Residue replacements in a minibinder designed against MraZ

The target is the transcriptional regulator MraZ from an Elusimicrobiota bacterium.

Target sequence: MVTMKKVFIGISYLTLDKKGRIFLPQKFRFKKKYVLTYGIDNCVAIYPYQEWLKTTKKIENISLKDKSYQRIFNRIFFAQAEIVELDNQGRLLIPKKFKDKYSLSNEVVLVGNRNKVELWSKEEWEKYYKNAEKILNQIKSQIEI

Starting minibinder sequence: MSEERKERIRRLAAAAFEIAKARGNDDPYGFFLKLFDAENGDEPSDEEDDVALDTIYEKLKEQ

Here is the predicted structure of the unmutated complex.
């Protein structure tokens, strides 16, 4: 039996409503349960629940030499995550802690990133993209594709 | 809120949906806020916001 794998690509510019909800475009959906957590950069990482479970298994299998670092990593990594379900209108509630940390208001951007979607403020995404475009052009010249 | 006002909000939201659809844009709520501001010079109340969002999301579900 082949399990279909969802690949998230593309970008959507959206407006966060007054209650802190965003509409999740169909291209970024896989079932109704999602896990929100802090991204590596200034963004919220949004995983379909099943992709989150796969990610946690990979992370739990990472062998850290120092057991105290392993305990800290595991405790904090899972404590930071929140489960959110799509409502009947296809919206996700963005918990206040994520809105506060990334100054999310009004104008936001959803960015597909393979097995997850990233939620950025429009301002932070545009700053990141402008710099990333310069770096990507440099990499392209080195790769010779 | 009067039924007349609710109907006005539904029409603005429907217009915002059509504008976003015509432009291939995923943010009809953002267009609604622009239309609302142009007409009223202010932000929608919570009730007006709920009417607009319900209108938009019902149309999105039917695509």
């Amino acid at each position: 039996m082949v399990t279909m794998k969802k690949v998230f690509i593309g970008i959507s510019y959206l407006t966060l409503d007054k209650k802190g909800r965003i509409f999740l475009p169909q291209k970024f959906r896989f079932k109704k349960k999602y896990v929100l957590t802090y991204g590596i950069d200034n963004c919220v990482a949004i995983y379909p629940y099943q992709e989150w479970l796969k990610t946690t298994k990979k992370i739990e299998n990472i062998s850290l030499k120092d057991k105290s670092y392993q305990r800290i990593f595991n405790r904090i990594f899972f404590a930071q995550a929140e489960i959110v379900e799509l409502d009947n209108q296809g919206r996700l509630l963005i918990p206040k802690k994520f809105k506060d940390k990334y100054s999310l208001s009004n104008e936001v951007v959803l960015v597909g990133n393979r097995n997850k979607v990233e939620l950025w403020s429009k301002e932070e995404w545009e700053k990141y993209y402008k710099n990333a475009e310069k770096i990507l052009n440099q990499i392209k010249s080195q790769i010779e594709i | 809120m009067s039924e007349e006002r609710k109907e006005r909000i539904r029409r603005l939201a429907a217009a915002a949906f059509e504008i976003a659809k015509a432009r291939g844009n995923d943010d009809p709520y953002g267009f609604f806020l622009k239309l609302f501001d142009a007409e009223n010079g202010d932000e929608p109340s919570d009730e007006e916001d709920d009417v607009a969002l319900d209108t938009i999301y019902e149309k999105l579900k039917e695509q």

All structures and effects on binding described here are computed predictions, not laboratory measurements.

(1) The double replacement L33R/I56M, in the binder's second and third helices, is superior by the score to the starting design and becomes the running best. The starting design has no reliable placement on the target. Now Arg33 grazes target Thr15, Leu16 and Asn106, while Met56 brushes target Phe23. Such light contacts explain little, and neither replacement can be credited alone.

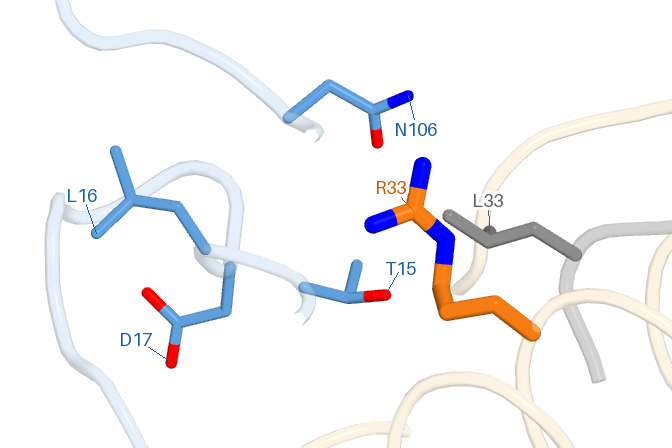
L33R beside target Thr15, Leu16, Asp17 and Asn106, with the old side chain gray, the new one orange and target residues blue. Only one of the repeated predictions is pictured each time, with dashes for its possible hydrogen bonds; some don't hold up in repeat predictions, and the text doesn't count them.

(2) D54V, in the third helix, gives a far poorer predicted binder. Asp54 rests against target Gln89 and forms a hydrogen bond to it. Valine's side chain cannot do the latter, and the design loses its defined placement, possibly because this position needs a polar group.

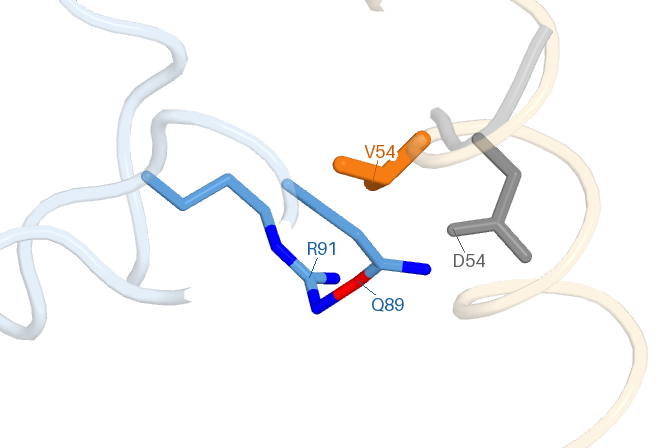
D54V, superimposed on the earlier design's pose, with target Gln89 and Arg91.

(3) With S45Y, in the loop before the third helix, the design comes out far behind in the prediction. Ser45 only skims target Lys18, yet the tyrosine variant cannot be docked with confidence. The loop may have no room for an aromatic ring.

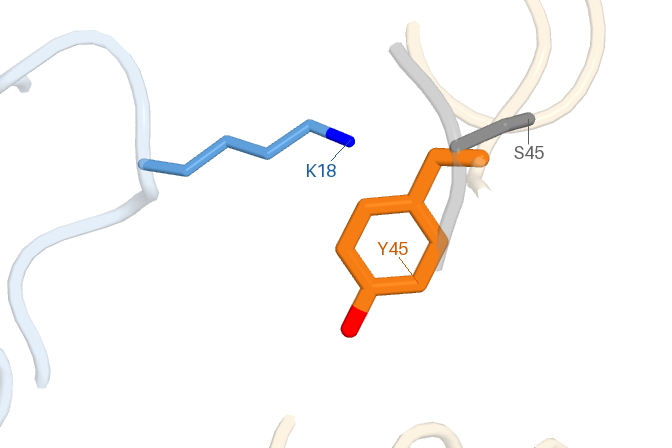
S45Y, overlaid on the earlier design's pose, with target Lys18.

(4) The neighbouring loop replacement P44V is inferior by the score. The backbone of Pro44 makes a hydrogen bond to target Lys18, whereas the valine design has no dependable binding mode. Valine has the same backbone carbonyl, so proline's contribution may be the rigidity that orients it.

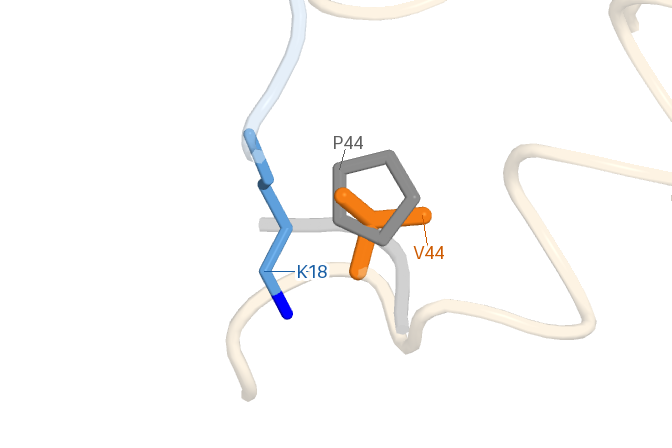
P44V with target Lys18.

(5) Changing the loop and third helix together, S45Q/D50Y yields a much poorer predicted binder. Asp50 forms a salt bridge with target Arg91 and a backbone hydrogen bond to target Gln89, and the variant's position on the target is uncertain. Loss of the charge pair is a plausible cause, but it cannot be separated from the loop change.

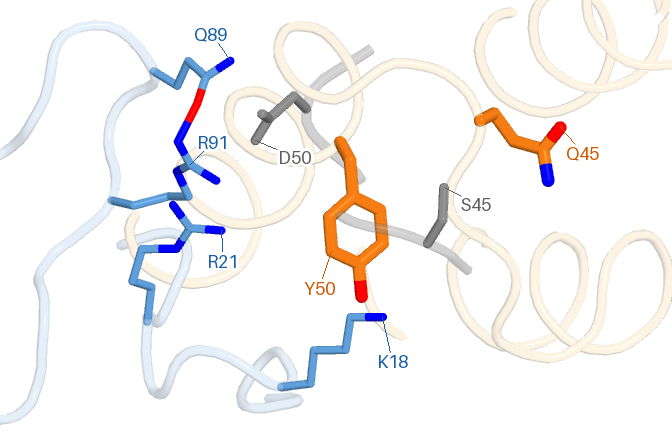
S45Q/D50Y, placed on the earlier design's pose, with target Lys18, Arg21, Gln89 and Arg91.

(6) D50R/D54E, both in the third helix, comes out behind in the prediction. Arginine puts a positive charge where Asp50 paired with target Arg91, and glutamate lengthens the side chain that bonded to target Gln89. No trustworthy complex emerges. Repulsion is a reasonable explanation, although either replacement could be responsible.

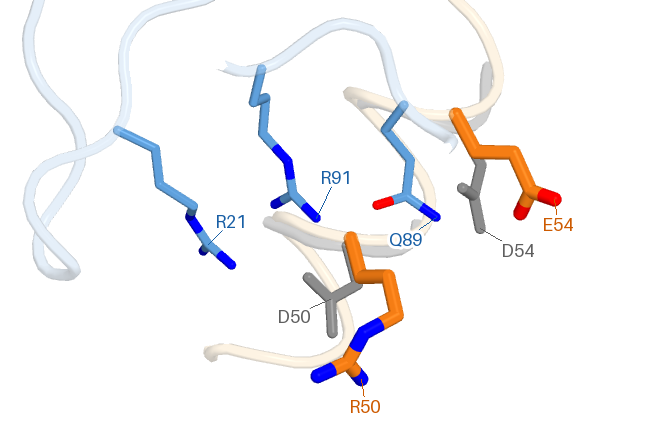
D50R/D54E with target Arg21, Gln89 and Arg91.

(7) The loop replacement P44E is greatly inferior by the score. As with valine, the arrangement that bonds the binder's backbone to target Lys18 is no longer reliably predicted. An acid might seem suited to a nearby lysine, but both results suggest that proline's constraint on the loop matters more.

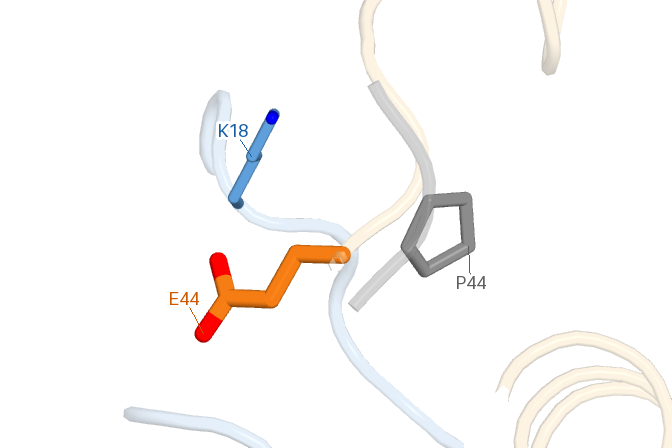
P44E, superimposed on the earlier design's pose, with target Lys18.

(8) Y57Q, in the third helix, makes a better predicted binder and is carried forward. Tyr57 lies against target Phe23, Asn88, Gln89 and Gly90. Of these, Gln57 keeps only Gln89, but it adds a hydrogen bond to target Arg29, and binder Met56 now settles against Phe23. The slimmer amide appears to suit this polar patch while letting methionine reach the aromatic ring.

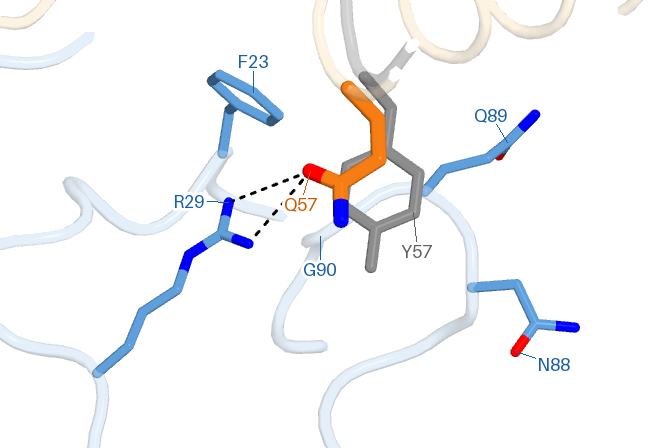
Y57Q with target Phe23, Arg29, Asn88, Gln89 and Gly90.

(9) D26K, in the loop before the second helix, falls far behind the running best in the prediction. Asp26 nestles against target Ser12 and Pro25, forms a hydrogen bond to that serine and makes a salt bridge with target Lys27. The lysine design finds no convincing placement, probably because attraction to Lys27 turns into repulsion.

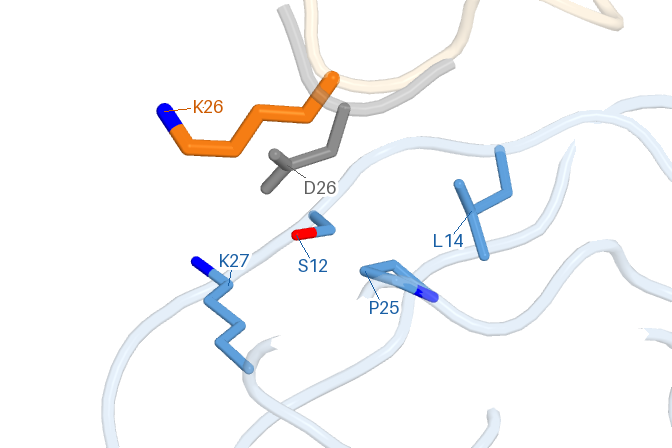
D26K with target Ser12, Leu14, Pro25 and Lys27.

(10) The third-helix replacement E58K comes out ahead in the prediction and joins the running best. Neither glutamate nor lysine keeps in contact with the target here. Elsewhere, target Gln89 loses its packing with binder Leu53 and its hydrogen bond with binder Asp54, so that bond seems dispensable. The contacts do not explain the gain.

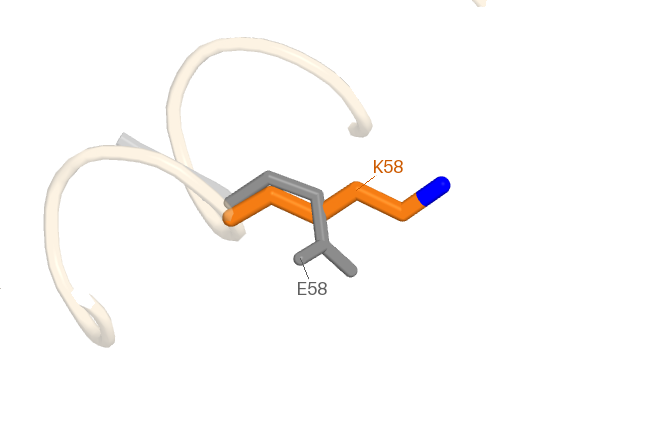
E58K, with no target residue near enough to be drawn.

(11) Y29V, in the second helix, produces a poorer predicted binder. Tyr29 lies across target Thr15 and Asp17, whereas Val29 meets Thr15 and target Phe23. The short branched side chain presumably covers this polar surface less well than the tyrosine ring.

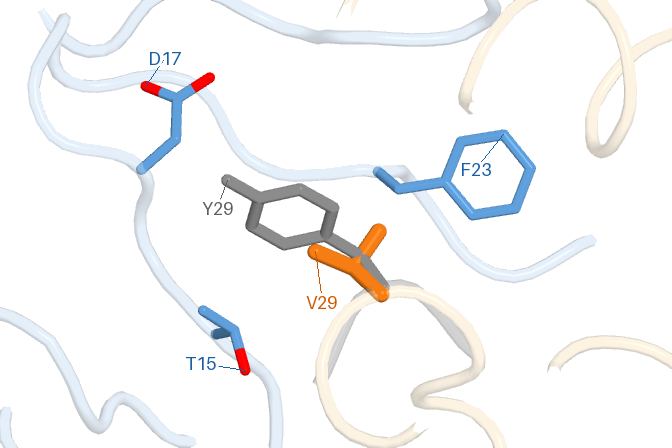
Y29V with target Thr15, Asp17 and Phe23.

(12) By the score, the third-helix pair D49L/Q57H is far inferior. Leu49 removes the close approach of like charges between binder Asp49 and target Asp17, but finds no lasting partner. His57 retains glutamine's contacts with target Arg29 and Gln89. Binder Leu53 gains contact with Gln89, and binder Leu60 takes over from Met56 at target Phe23, while binder Pro44 loses its bond to target Lys18. The losses may outweigh the gains, but neither replacement can be singled out.

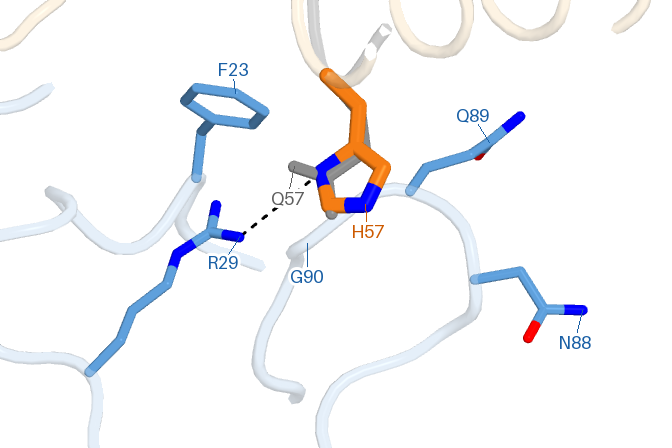
Q57H with target Phe23, Arg29, Asn88, Gln89 and Gly90.

(13) D37K, in the second helix, leaves the design behind in the prediction. Position 37 has no persistent target contact in either form. Binder Arg33 gains packing with target Thr15 and a hydrogen bond to target Asn106. Target Gln89 regains contact with binder Leu53 but loses its bond to the backbone of binder Asp50. These shifts offer no clear explanation.

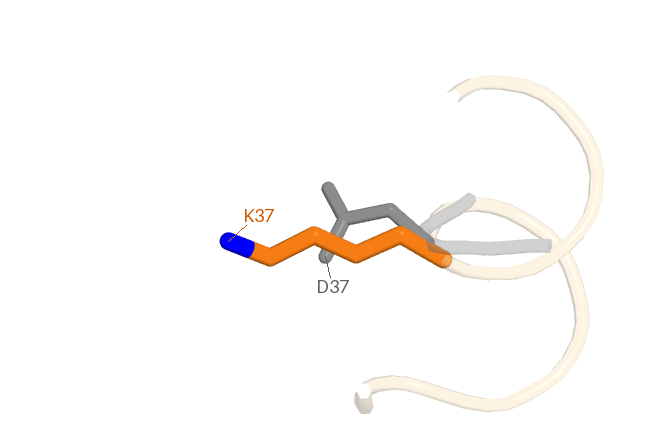
D37K, with no target residue within drawing range.

(14) The second-helix replacement Y29A gives a far poorer predicted binder. Alanine removes the ring that covered target Thr15 and Asp17, and the binder's placement becomes doubtful. Together with the milder loss for valine, this suggests that position 29 needs bulk.

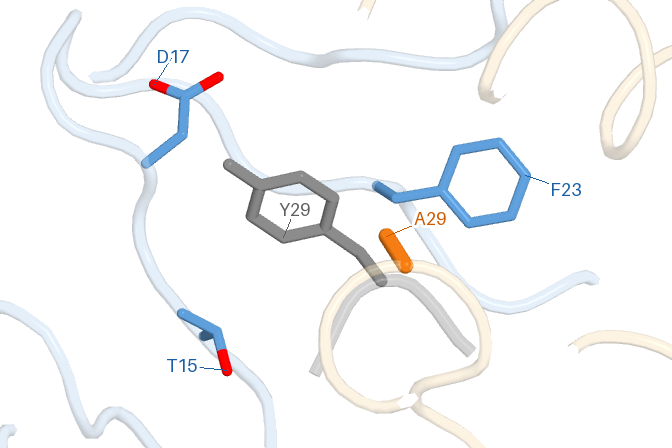
Y29A with target Thr15, Asp17 and Phe23.

(15) L53T, in the third helix, comes out far ahead in the prediction and is retained. Like leucine, Thr53 sits against target Phe23 and Arg91, but it also forms a hydrogen bond to the arginine. Binder Arg33 closes on target Thr15, while the backbone bond from binder Asp50 to target Gln89 is lost. Threonine's methyl and hydroxyl groups probably suit a site that is partly aromatic and partly charged.

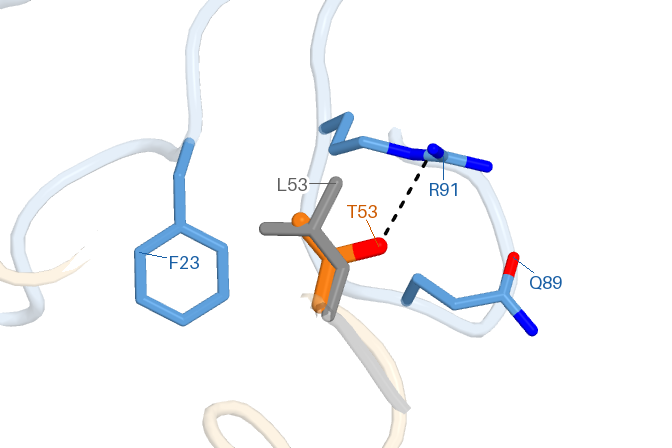
L53T with target Phe23, Gln89 and Arg91.

(16) With R33I, in the second helix, the design is about level by the score, and the running best keeps arginine. Arg33 leans on target Thr15, whereas Ile33 makes no consistent contact. Binder Asp27 gains packing against Thr15, perhaps compensating, and binder Thr53 loses its packing with target Phe23.

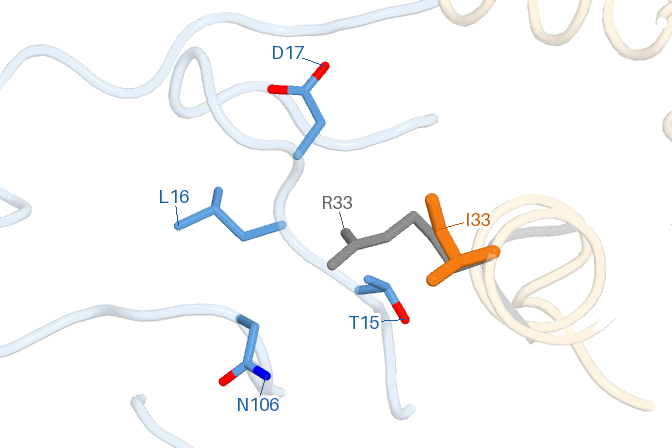
R33I with target Thr15, Leu16, Asp17 and Asn106.

The best design overall carries L33R/L53T/I56M/Y57Q/E58K. It is a far better predicted binder than the starting design, and its interface is modelled with confidence.

Final sequence: MSEERKERIRRLAAAAFEIAKARGNDDPYGFFRKLFDAENGDEPSDEEDDVATDTMQKKLKEQ

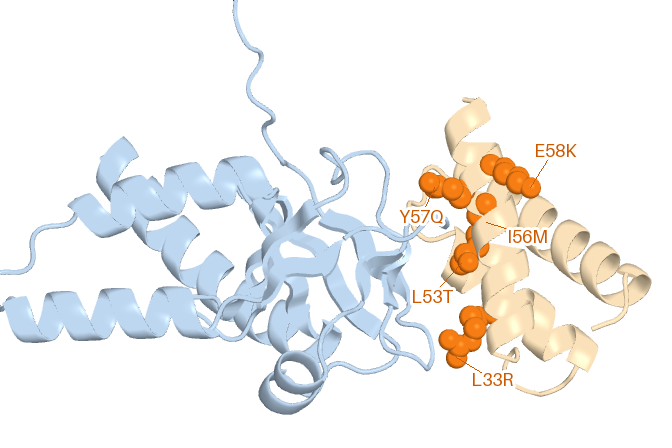
The final complex, with the target pale blue, the binder pale orange and side chains that differ from the start as orange spheres.

The predictions favor a binder that meets this target's basic residues with acids and surrounds its Phe23 with modest nonpolar groups. Binder Asp26 pairs with target Lys27, Asp46 with target Lys18 and Lys19, and Asp50 with target Arg21 and Arg91. Binder Pro28, Thr53 and Met56 cover Phe23, while binder Asp27 bonds to target Thr15 and Leu60 touches target Gln26. Binder positions 27, 28, 46 and 60 are never varied, so their roles rest on the modelled contacts alone.

The clearest preferences in the binder are for threonine at 53 and glutamine at 57, which both combine packing with a hydrogen bond, together with aspartate at 26, a large ring at 29 and proline at 44. Position 33 accepts arginine or isoleucine, and lysine is favored at 58 but not at 37, for reasons the contacts leave open. The predictions disfavor reversing the charge at 26, shrinking Tyr29, replacing Pro44, and introducing tyrosine at 45 or valine at 54. Removing the acid at 50 also looks unfavorable, although that evidence comes only from paired replacements.